Substitutions in a nanobody against a DUF695 protein

The target is a DUF695 domain-containing protein from Hyphomicrobiales, possibly a single domain of a longer chain. Its site spans helices bearing both aromatic and charged side chains, together with neighboring strands and loops.

Target sequence: MRRKGELSRAAIDHGWPFQVALPTEDERGERLRFDRDAERFCRGLHLSLAPRQHHVCRDDKWWTIYCFAEAEHAERFRKAFDGVPFDPRERGKGRSWMKWEASPKHRGP

Starting nanobody: EVQLVESGGGLVQAGESLRLSCAASGSLSSGSTLGWYRQPPGKQREGVAAIFASGFTSYAESVKGRFAISKANAKNTVYLQMNSLRPEDTAVYYCKVRNRQQFYWGQGTQVTVSS

A model of the two together, with the target as the first chain:
Amino acid sequence: MRRKGELSRAAIDHGWPFQVALPTEDERGERLRFDRDAERFCRGLHLSLAPRQHHVCRDDKWWTIYCFAEAEHAERFRKAFDGVPFDPRERGKGRSWMKWEASPKHRGP
Amino acid sequence: EVQLVESGGGLVQAGESLRLSCAASGSLSSGSTLGWYRQPPGKQREGVAAIFASGFTSYAESVKGRFAISKANAKNTVYLQMNSLRPEDTAVYYCKVRNRQQFYWGQGTQVTVSS
């Protein structure tokens, strides 16, 4: 759900296409604390983190997607937090928009 | 499966120091995140300190400059050095690990700071 004044997911994908997935904390206070830590890390290193994150689900597990305007910034964040690269094209379509689906390129031979 | 055992808690006077240890059993990846949380009497659990795979550290504002988190990767152990303790630092302290996209918690160790 998008708050008034927030950029759409499409606007985030356009301006911050280099994205990293981290597992979402189960407890709300822990999620908020982690988001603050991630923001402080990015601000201290001048990384181009988008103003909001979004979430996707795979195998009944929630992931938080951190989005960057530059590929180098995303890779620094990924290494610092043991993250997984996320390709916006792997997001589900229609009613499945919150699902993280395997890329056709990564389907087995 | 990861199991965490905290130690080093106890009763101390204001101004004194304690060092908490959290030993992890099982396999920790080099990318794991380790942290300390605390639950003061009658209050919600709150984050105290965290150390990430990169070595980046984070602290709650109330403990910044007094507490230091560190880890010994060879021993699968994370430490919390707590200096200049105050009565408001009284809480049960918990170790938490994020390892291979799963979360694990310790049982907690009591820290009591008397004036």
């Amino acid at each position: 759900m998008r708050r008034k004044g927030e950029l759409s997911r499409a606007a985030i994908d356009h301006g911050w296409p280099f994205q990293v997935a981290l597992p979402t904390e189960d407890e709300r206070g822990e999620r908020l604390r982690f988001d603050r830590d991630a923001e402080r890390f990015c601000r201290g290193l001048h990384l181009s983190l988008a103003p909001r994150q979004h979430h996707v689900c795979r195998d009944d597990k929630w992931w938080t997607i951190y989005c960057f305007a530059e590929a180098e910034h995303a890779e620094r964040f990924r290494k610092a937090f043991d993250g997984v690269p996320f390709d916006p094209r792997e997001r589900g379509k229609g009613r499945s928009w919150m699902k993280w689906e395997a890329s056709p390129k990564h389907r087995g031979p | 499966e990861v199991q965490l055992v905290e130690s080093g808690g106890g009763l101390v006077q204001a101004g004194e120091s304690l060092r908490l240890s959290c030993a992890a059993s099982g396999s920790l990846s080099s990318g794991s995140t380790l942290g300390w949380y605390r639950q003061p009497p009658g209050k919600q659990r709150e984050g105290v300190a965290a150390i990430f795979a990169s070595g980046f550290t984070s602290y709650a504002e109330s403990v910044k400059g007094r507490f230091a988190i560190s880890k010994a990767n060879a021993k699968n152990t994370v430490y919390l050095q707590m200096n200049s303790l105050r009565p408001e630092d009284t809480a049960v302290y918990y170790c938490k690990v994020r390892n291979r996209q799963q979360f694990y918690w310790g049982q907690g160790t009591q820290v009591t700071v008397s004036s």

Residues are numbered sequentially along each chain, not by an antibody scheme. All structures and substitution effects described here come from computation, and none is measured.

Initially, the binder's CDR2 lies against target Phe34, Asp37 and Phe81, and its CDR3 against target Pro23, Glu25 and Trp63. Binder framework residues Tyr37 and Arg45 meet target Glu30.

Round 1. Binder Thr33 (CDR1), which has no steady contact, goes to Ile, and Ala53 (CDR2), which grazes target Ala80, goes to Gly. The pair ranks higher and becomes the running best. Ile33 packs against target Phe34 and Phe81, while Gly53 still only grazes Ala80. Binder Thr57 gains a backbone hydrogen bond to target Arg40, and binder Phe52 loses contact with Phe34. A nonpolar side chain plausibly suits these aromatic rings, although neither substitution is tested alone.

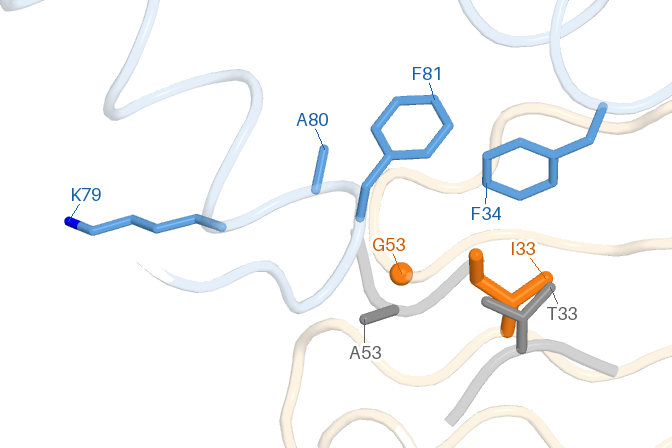
Thr33 to Ile and Ala53 to Gly near target Phe34, Ala80 and Phe81, with old side chains gray, new ones orange and target residues blue. These views use one predicted model apiece and draw its polar contacts as dashes; the discussion ignores those that don't recur across predictions.

Round 2. Binder Ser29 (CDR1) goes to Tyr and Phe56 (CDR2) to Leu. The serine hydrogen-bonds to target Asp82, and the phenylalanine packs against target Arg40 and Phe41. Predicted binding is far worse, with no reliable placement of the binder. Losing either the hydrogen bond or the flat ring could be responsible.

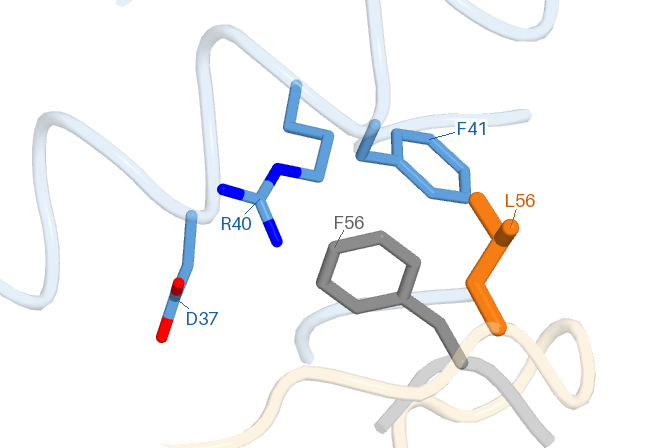
Phe56 to Leu beside target Asp37, Arg40 and Phe41.

Round 3. Binder Ser58 (CDR2), hydrogen-bonded to target Arg33 and Asp37, goes to Tyr. The variant ranks far lower, and its position on the target is uncertain. A large ring probably cannot fit where the short hydroxyl side chain reaches these charged residues.

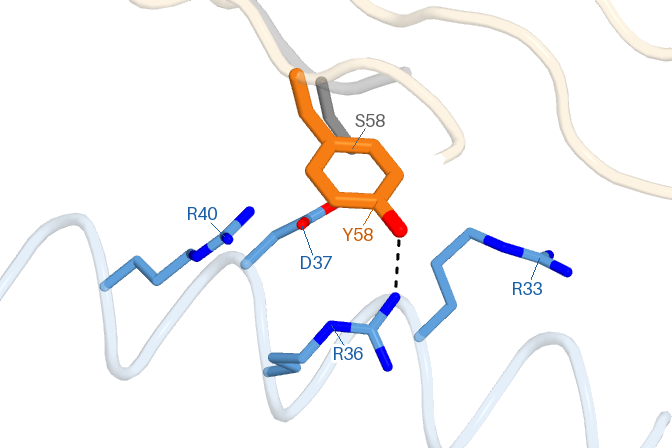
Ser58 to Tyr beside target Arg33, Asp37 and Arg40.

Round 4. Binder Thr57 (CDR2), whose backbone bonds to target Arg40, goes to Ser, and Gln101 (CDR3) goes to Lys. The glutamine packs on target Pro23, Trp63 and Val84 and hydrogen-bonds with target Lys61 and Asp82. Together they are computed to be strongly unfavorable, leaving no trustworthy complex. Lysine lacks the amide and brings positive charge near Lys61, but a contribution from Ser57 cannot be excluded.

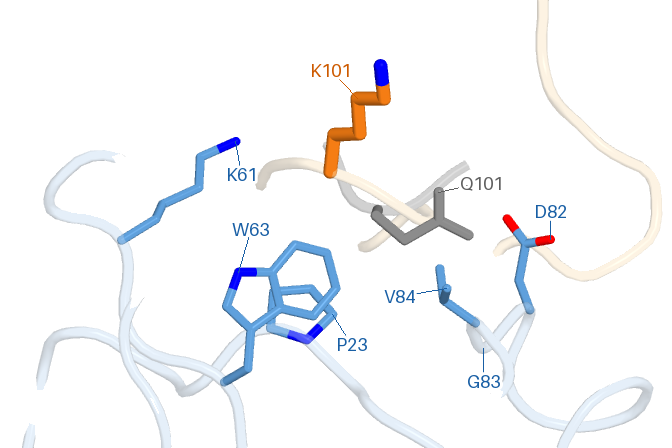
Gln101 to Lys among target Pro23, Lys61, Trp63, Asp82 and Val84.

Round 5. Binder Gly31 (CDR1), in light contact with target Lys79 through Asp82, goes to Ser. This ranks far below the running best and yields no dependable binding geometry. Glycine's slight contacts do not explain the drop.

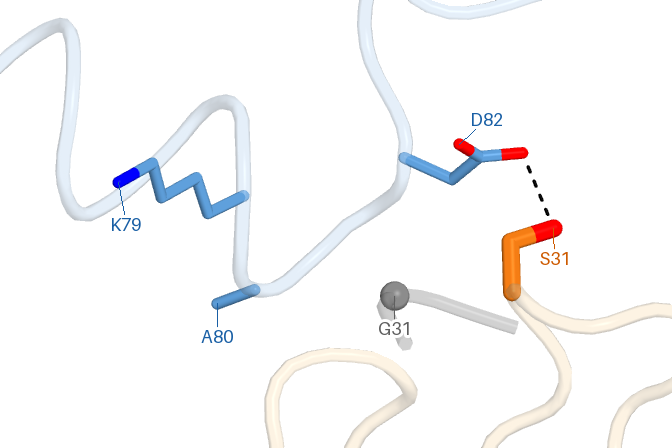
Gly31 to Ser near target Lys79, Ala80 and Asp82.

Round 6. Binder Ser29 goes to Arg, replacing the hydroxyl that bonds to target Asp82. The substitution is predicted to impair binding severely, and the binder's placement is unresolved. Although arginine complements aspartate in charge, this position may have room only for a short side chain.

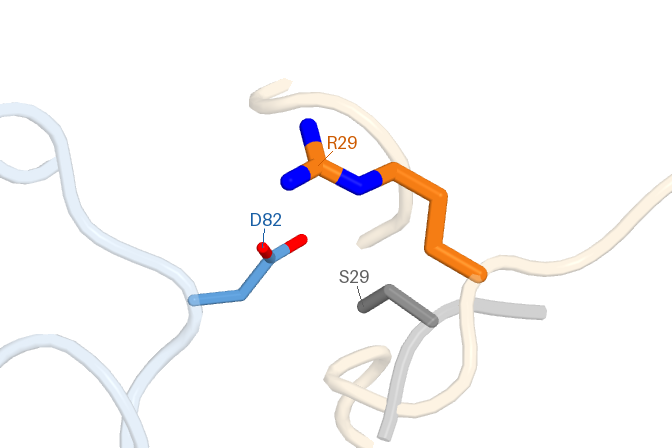
Ser29 to Arg near target Asp82.

Round 7. Binder Arg98 (CDR3) goes to Leu. The arginine forms a salt bridge with target Glu25, hydrogen-bonds to the backbone of target Pro23 and packs against target Phe34. The design ranks much lower, without a credible pose. Leucine can offer nonpolar packing but neither polar interaction, which likely accounts for the loss.

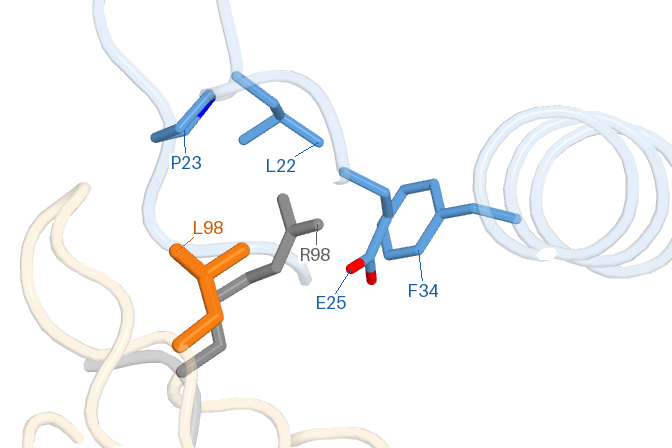
Arg98 to Leu among target Pro23, Glu25 and Phe34.

Round 8. Binder Phe52 (CDR2), packed on target Asp37 and Phe81, goes to Met, and Phe103 (CDR3), packed on target Pro23 and Glu25, goes to Tyr. The combination is predicted to bind far worse, and no clear arrangement emerges. Methionine may pack less well than a rigid ring, or the added hydroxyl may fit poorly; the effects are not separated.

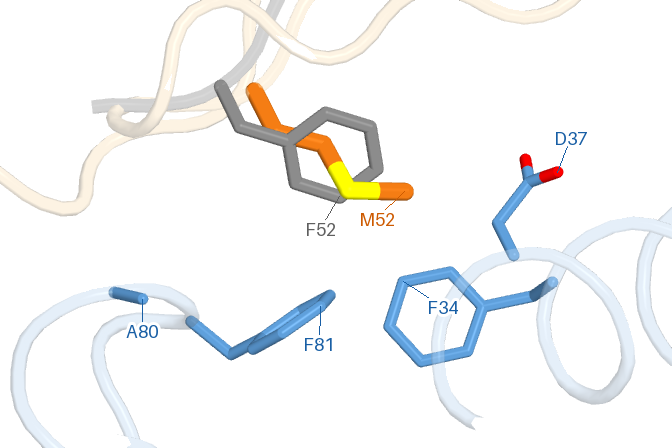
Phe52 to Met among target Phe34, Asp37 and Phe81.

Round 9. Binder Ser58 goes to Leu at its contact with target Arg33 and Asp37. The computed effect is strongly unfavorable, and the complex is poorly defined. Leucine adds bulk and cannot hydrogen-bond through its side chain, consistent with a need for a small polar residue.

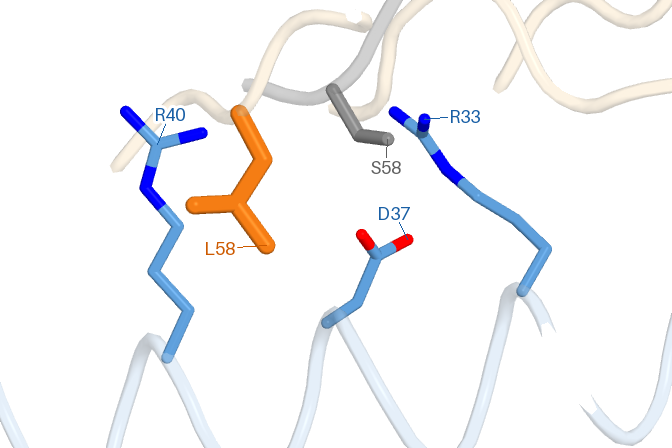
Ser58 to Leu beside target Arg33, Asp37 and Arg40.

Round 10. Binder Gly31, which skims target Lys79 through Asp82, goes to Ala, and Ser58, bonded to target Arg33 and Asp37, goes to Tyr. The pair ranks far lower and cannot be placed reliably. Tyr58 alone produces a large drop in round 3, so little can be inferred about Ala31.

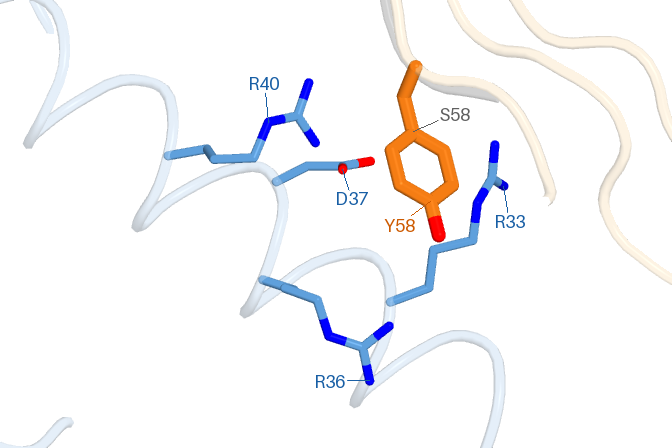
Ser58 to Tyr near target Arg33, Asp37 and Arg40, with the variant laid onto the earlier design's pose.

Round 11. Binder Phe56, resting on target Arg40 and Phe41, goes to Tyr, and Ser58, bonded to target Arg33 and Asp37, goes to Lys. These are predicted to impair binding greatly, and the pose is again uncertain. Lysine could pair with Asp37, but its length and the nearby arginines may work against it. Tyr56 may also contribute.

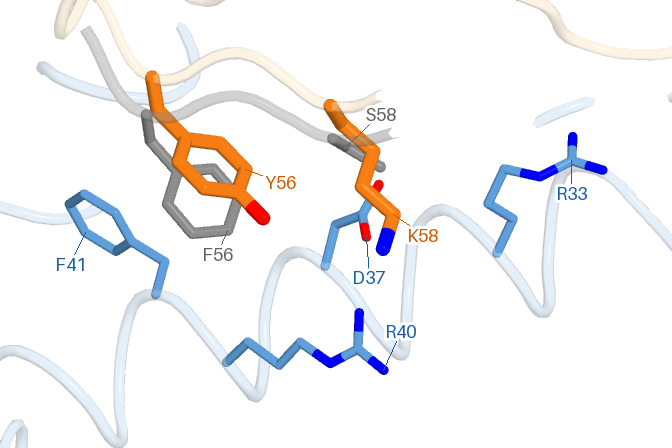
Ser58 to Lys and Phe56 to Tyr beside target Arg33, Asp37, Arg40 and Phe41.

Round 12. Binder Phe56 goes to Gly, removing the ring that lies against target Arg40 and Phe41. The result ranks far lower, with no well-supported complex. Lost packing is the likely cause, perhaps compounded by a more flexible loop.

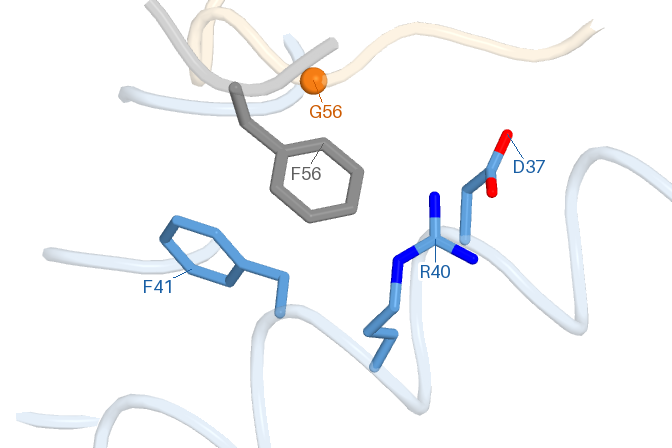
Phe56 to Gly beside target Asp37, Arg40 and Phe41.

Round 13. Binder Ser54 (CDR2), which only brushes target Phe41, goes to Leu. This is predicted to improve binding and is carried forward into the running best. Leu54 packs against target Ala80, suggesting that the longer nonpolar side chain covers helix surface that serine leaves exposed.

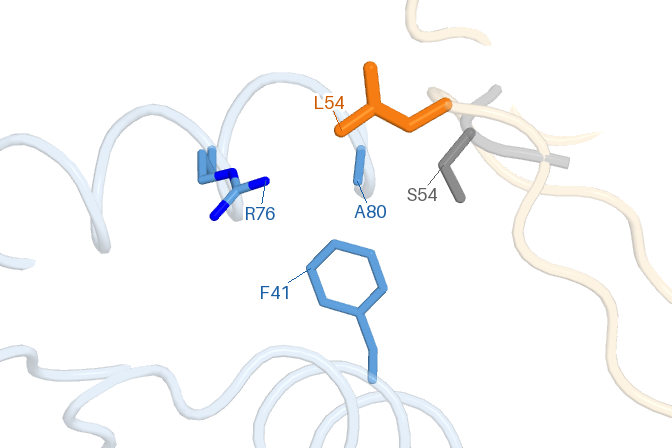
Ser54 to Leu near target Phe41, Arg76 and Ala80.

Round 14. In CDR3, binder Asn99, marginally touching target Asp82, goes to Ser, and Phe103, packed on target Pro23 and Glu25, goes to Leu. The variant ranks lower. Ser99 remains marginal, while Leu103 makes only faint contact with target Thr24 and Glu25. Reduced packing at 103 is a plausible cause, though it is not isolated.

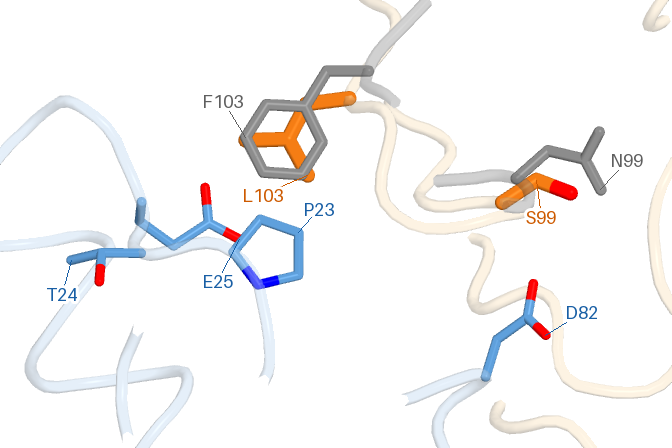
Phe103 to Leu and Asn99 to Ser near target Pro23, Thr24, Glu25 and Asp82.

Round 15. Binder Phe56, now packed against target Asp37, Arg40 and Phe41, goes to Tyr alone. The design is predicted to bind far worse. Tyr56 retains only the Phe41 contact, binder Lys64 approaches the like-charged target Arg40, and binder Arg98 stops packing on target Pro23. The position appears to need a close-fitting ring, with even an added hydroxyl shifting the interface.

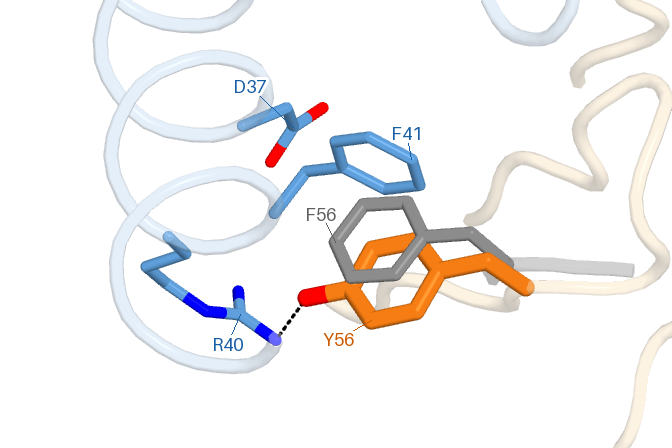
Phe56 to Tyr beside target Asp37, Arg40 and Phe41.

Round 16. Binder Gly53, which now shares a backbone hydrogen bond with target Ala80, goes back to Ala. The ranking is essentially unchanged, and the running best keeps glycine. Ala53 packs on Ala80, but binder Leu54 loses that contact and binder Arg98 loses its packing on target Pro23. These changes may cancel, and the tie hints that Ile33 matters more than Gly53 in round 1.

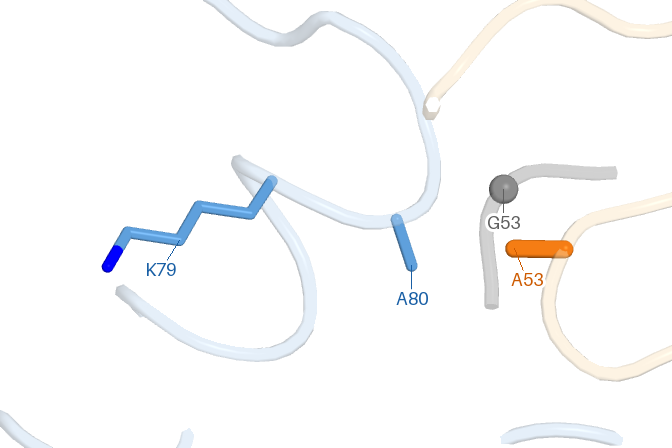
Gly53 to Ala near target Lys79 and Ala80.

Round 17. Binder Gly31, still lightly touching target Lys79 through Asp82, goes to Ser, this time with Leu54 present. The substitution is computed to be favorable and joins the running best. Ser31 packs against Lys79, hydrogen-bonds to its backbone and shares a backbone hydrogen bond with Asp82, while binder Arg98 loses its packing on target Pro23. Only Leu54 distinguishes this variant from that of round 5, so it may steady a pose in which serine can make these bonds.

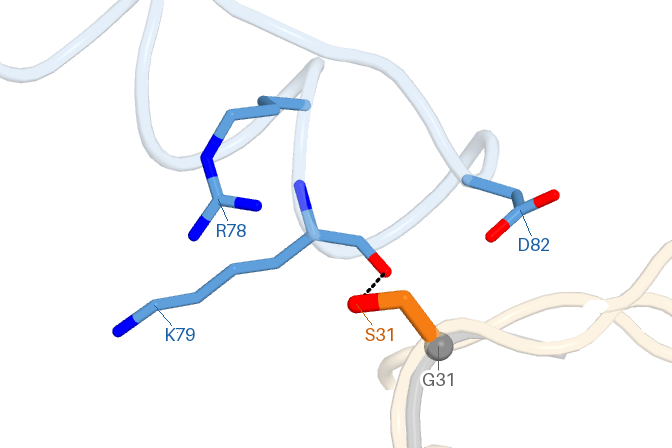
Gly31 to Ser near target Arg78, Lys79 and Asp82.

The best design overall comes from round 17 and ranks far above the start, with a confidently predicted interface. It carries Gly31 to Ser, Thr33 to Ile, Ala53 to Gly and Ser54 to Leu.

Final nanobody: EVQLVESGGGLVQAGESLRLSCAASGSLSSSSILGWYRQPPGKQREGVAAIFGLGFTSYAESVKGRFAISKANAKNTVYLQMNSLRPEDTAVYYCKVRNRQQFYWGQGTQVTVSS

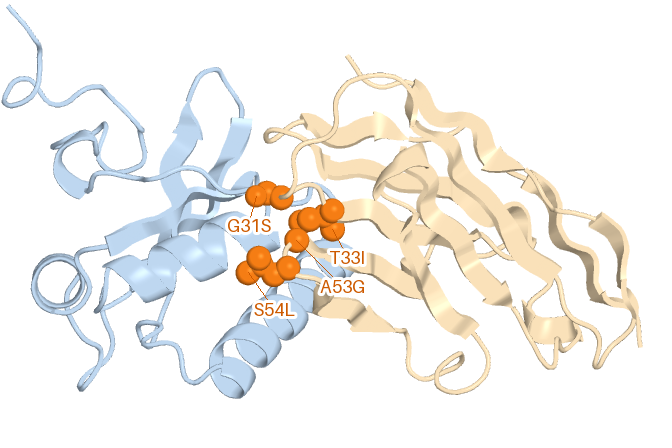
The final complex, with the target pale blue, the binder pale orange and side chains that differ from the start as orange spheres.

The predictions favor nonpolar coverage of the target's helices: binder Ile33 on target Phe34 and Phe81, binder Leu54 on target Arg76 and Ala80, and binder Phe56 on target Asp37, Arg40, Phe41 and Phe81. Short hydroxyl side chains suit binder positions 29 and 58, and also 31 when Leu54 is present. Binder Arg98 supplies the charge and hydrogen bonding that suit target Glu25 and Pro23, and position 53 accepts Gly or Ala. Binder Phe52, Gln101 and Phe103 appear worth retaining, though each is altered only in a pair. The predictions disfavor bulky residues at binder positions 29 and 58, leucine at 98, and removing or hydroxylating the ring at 56.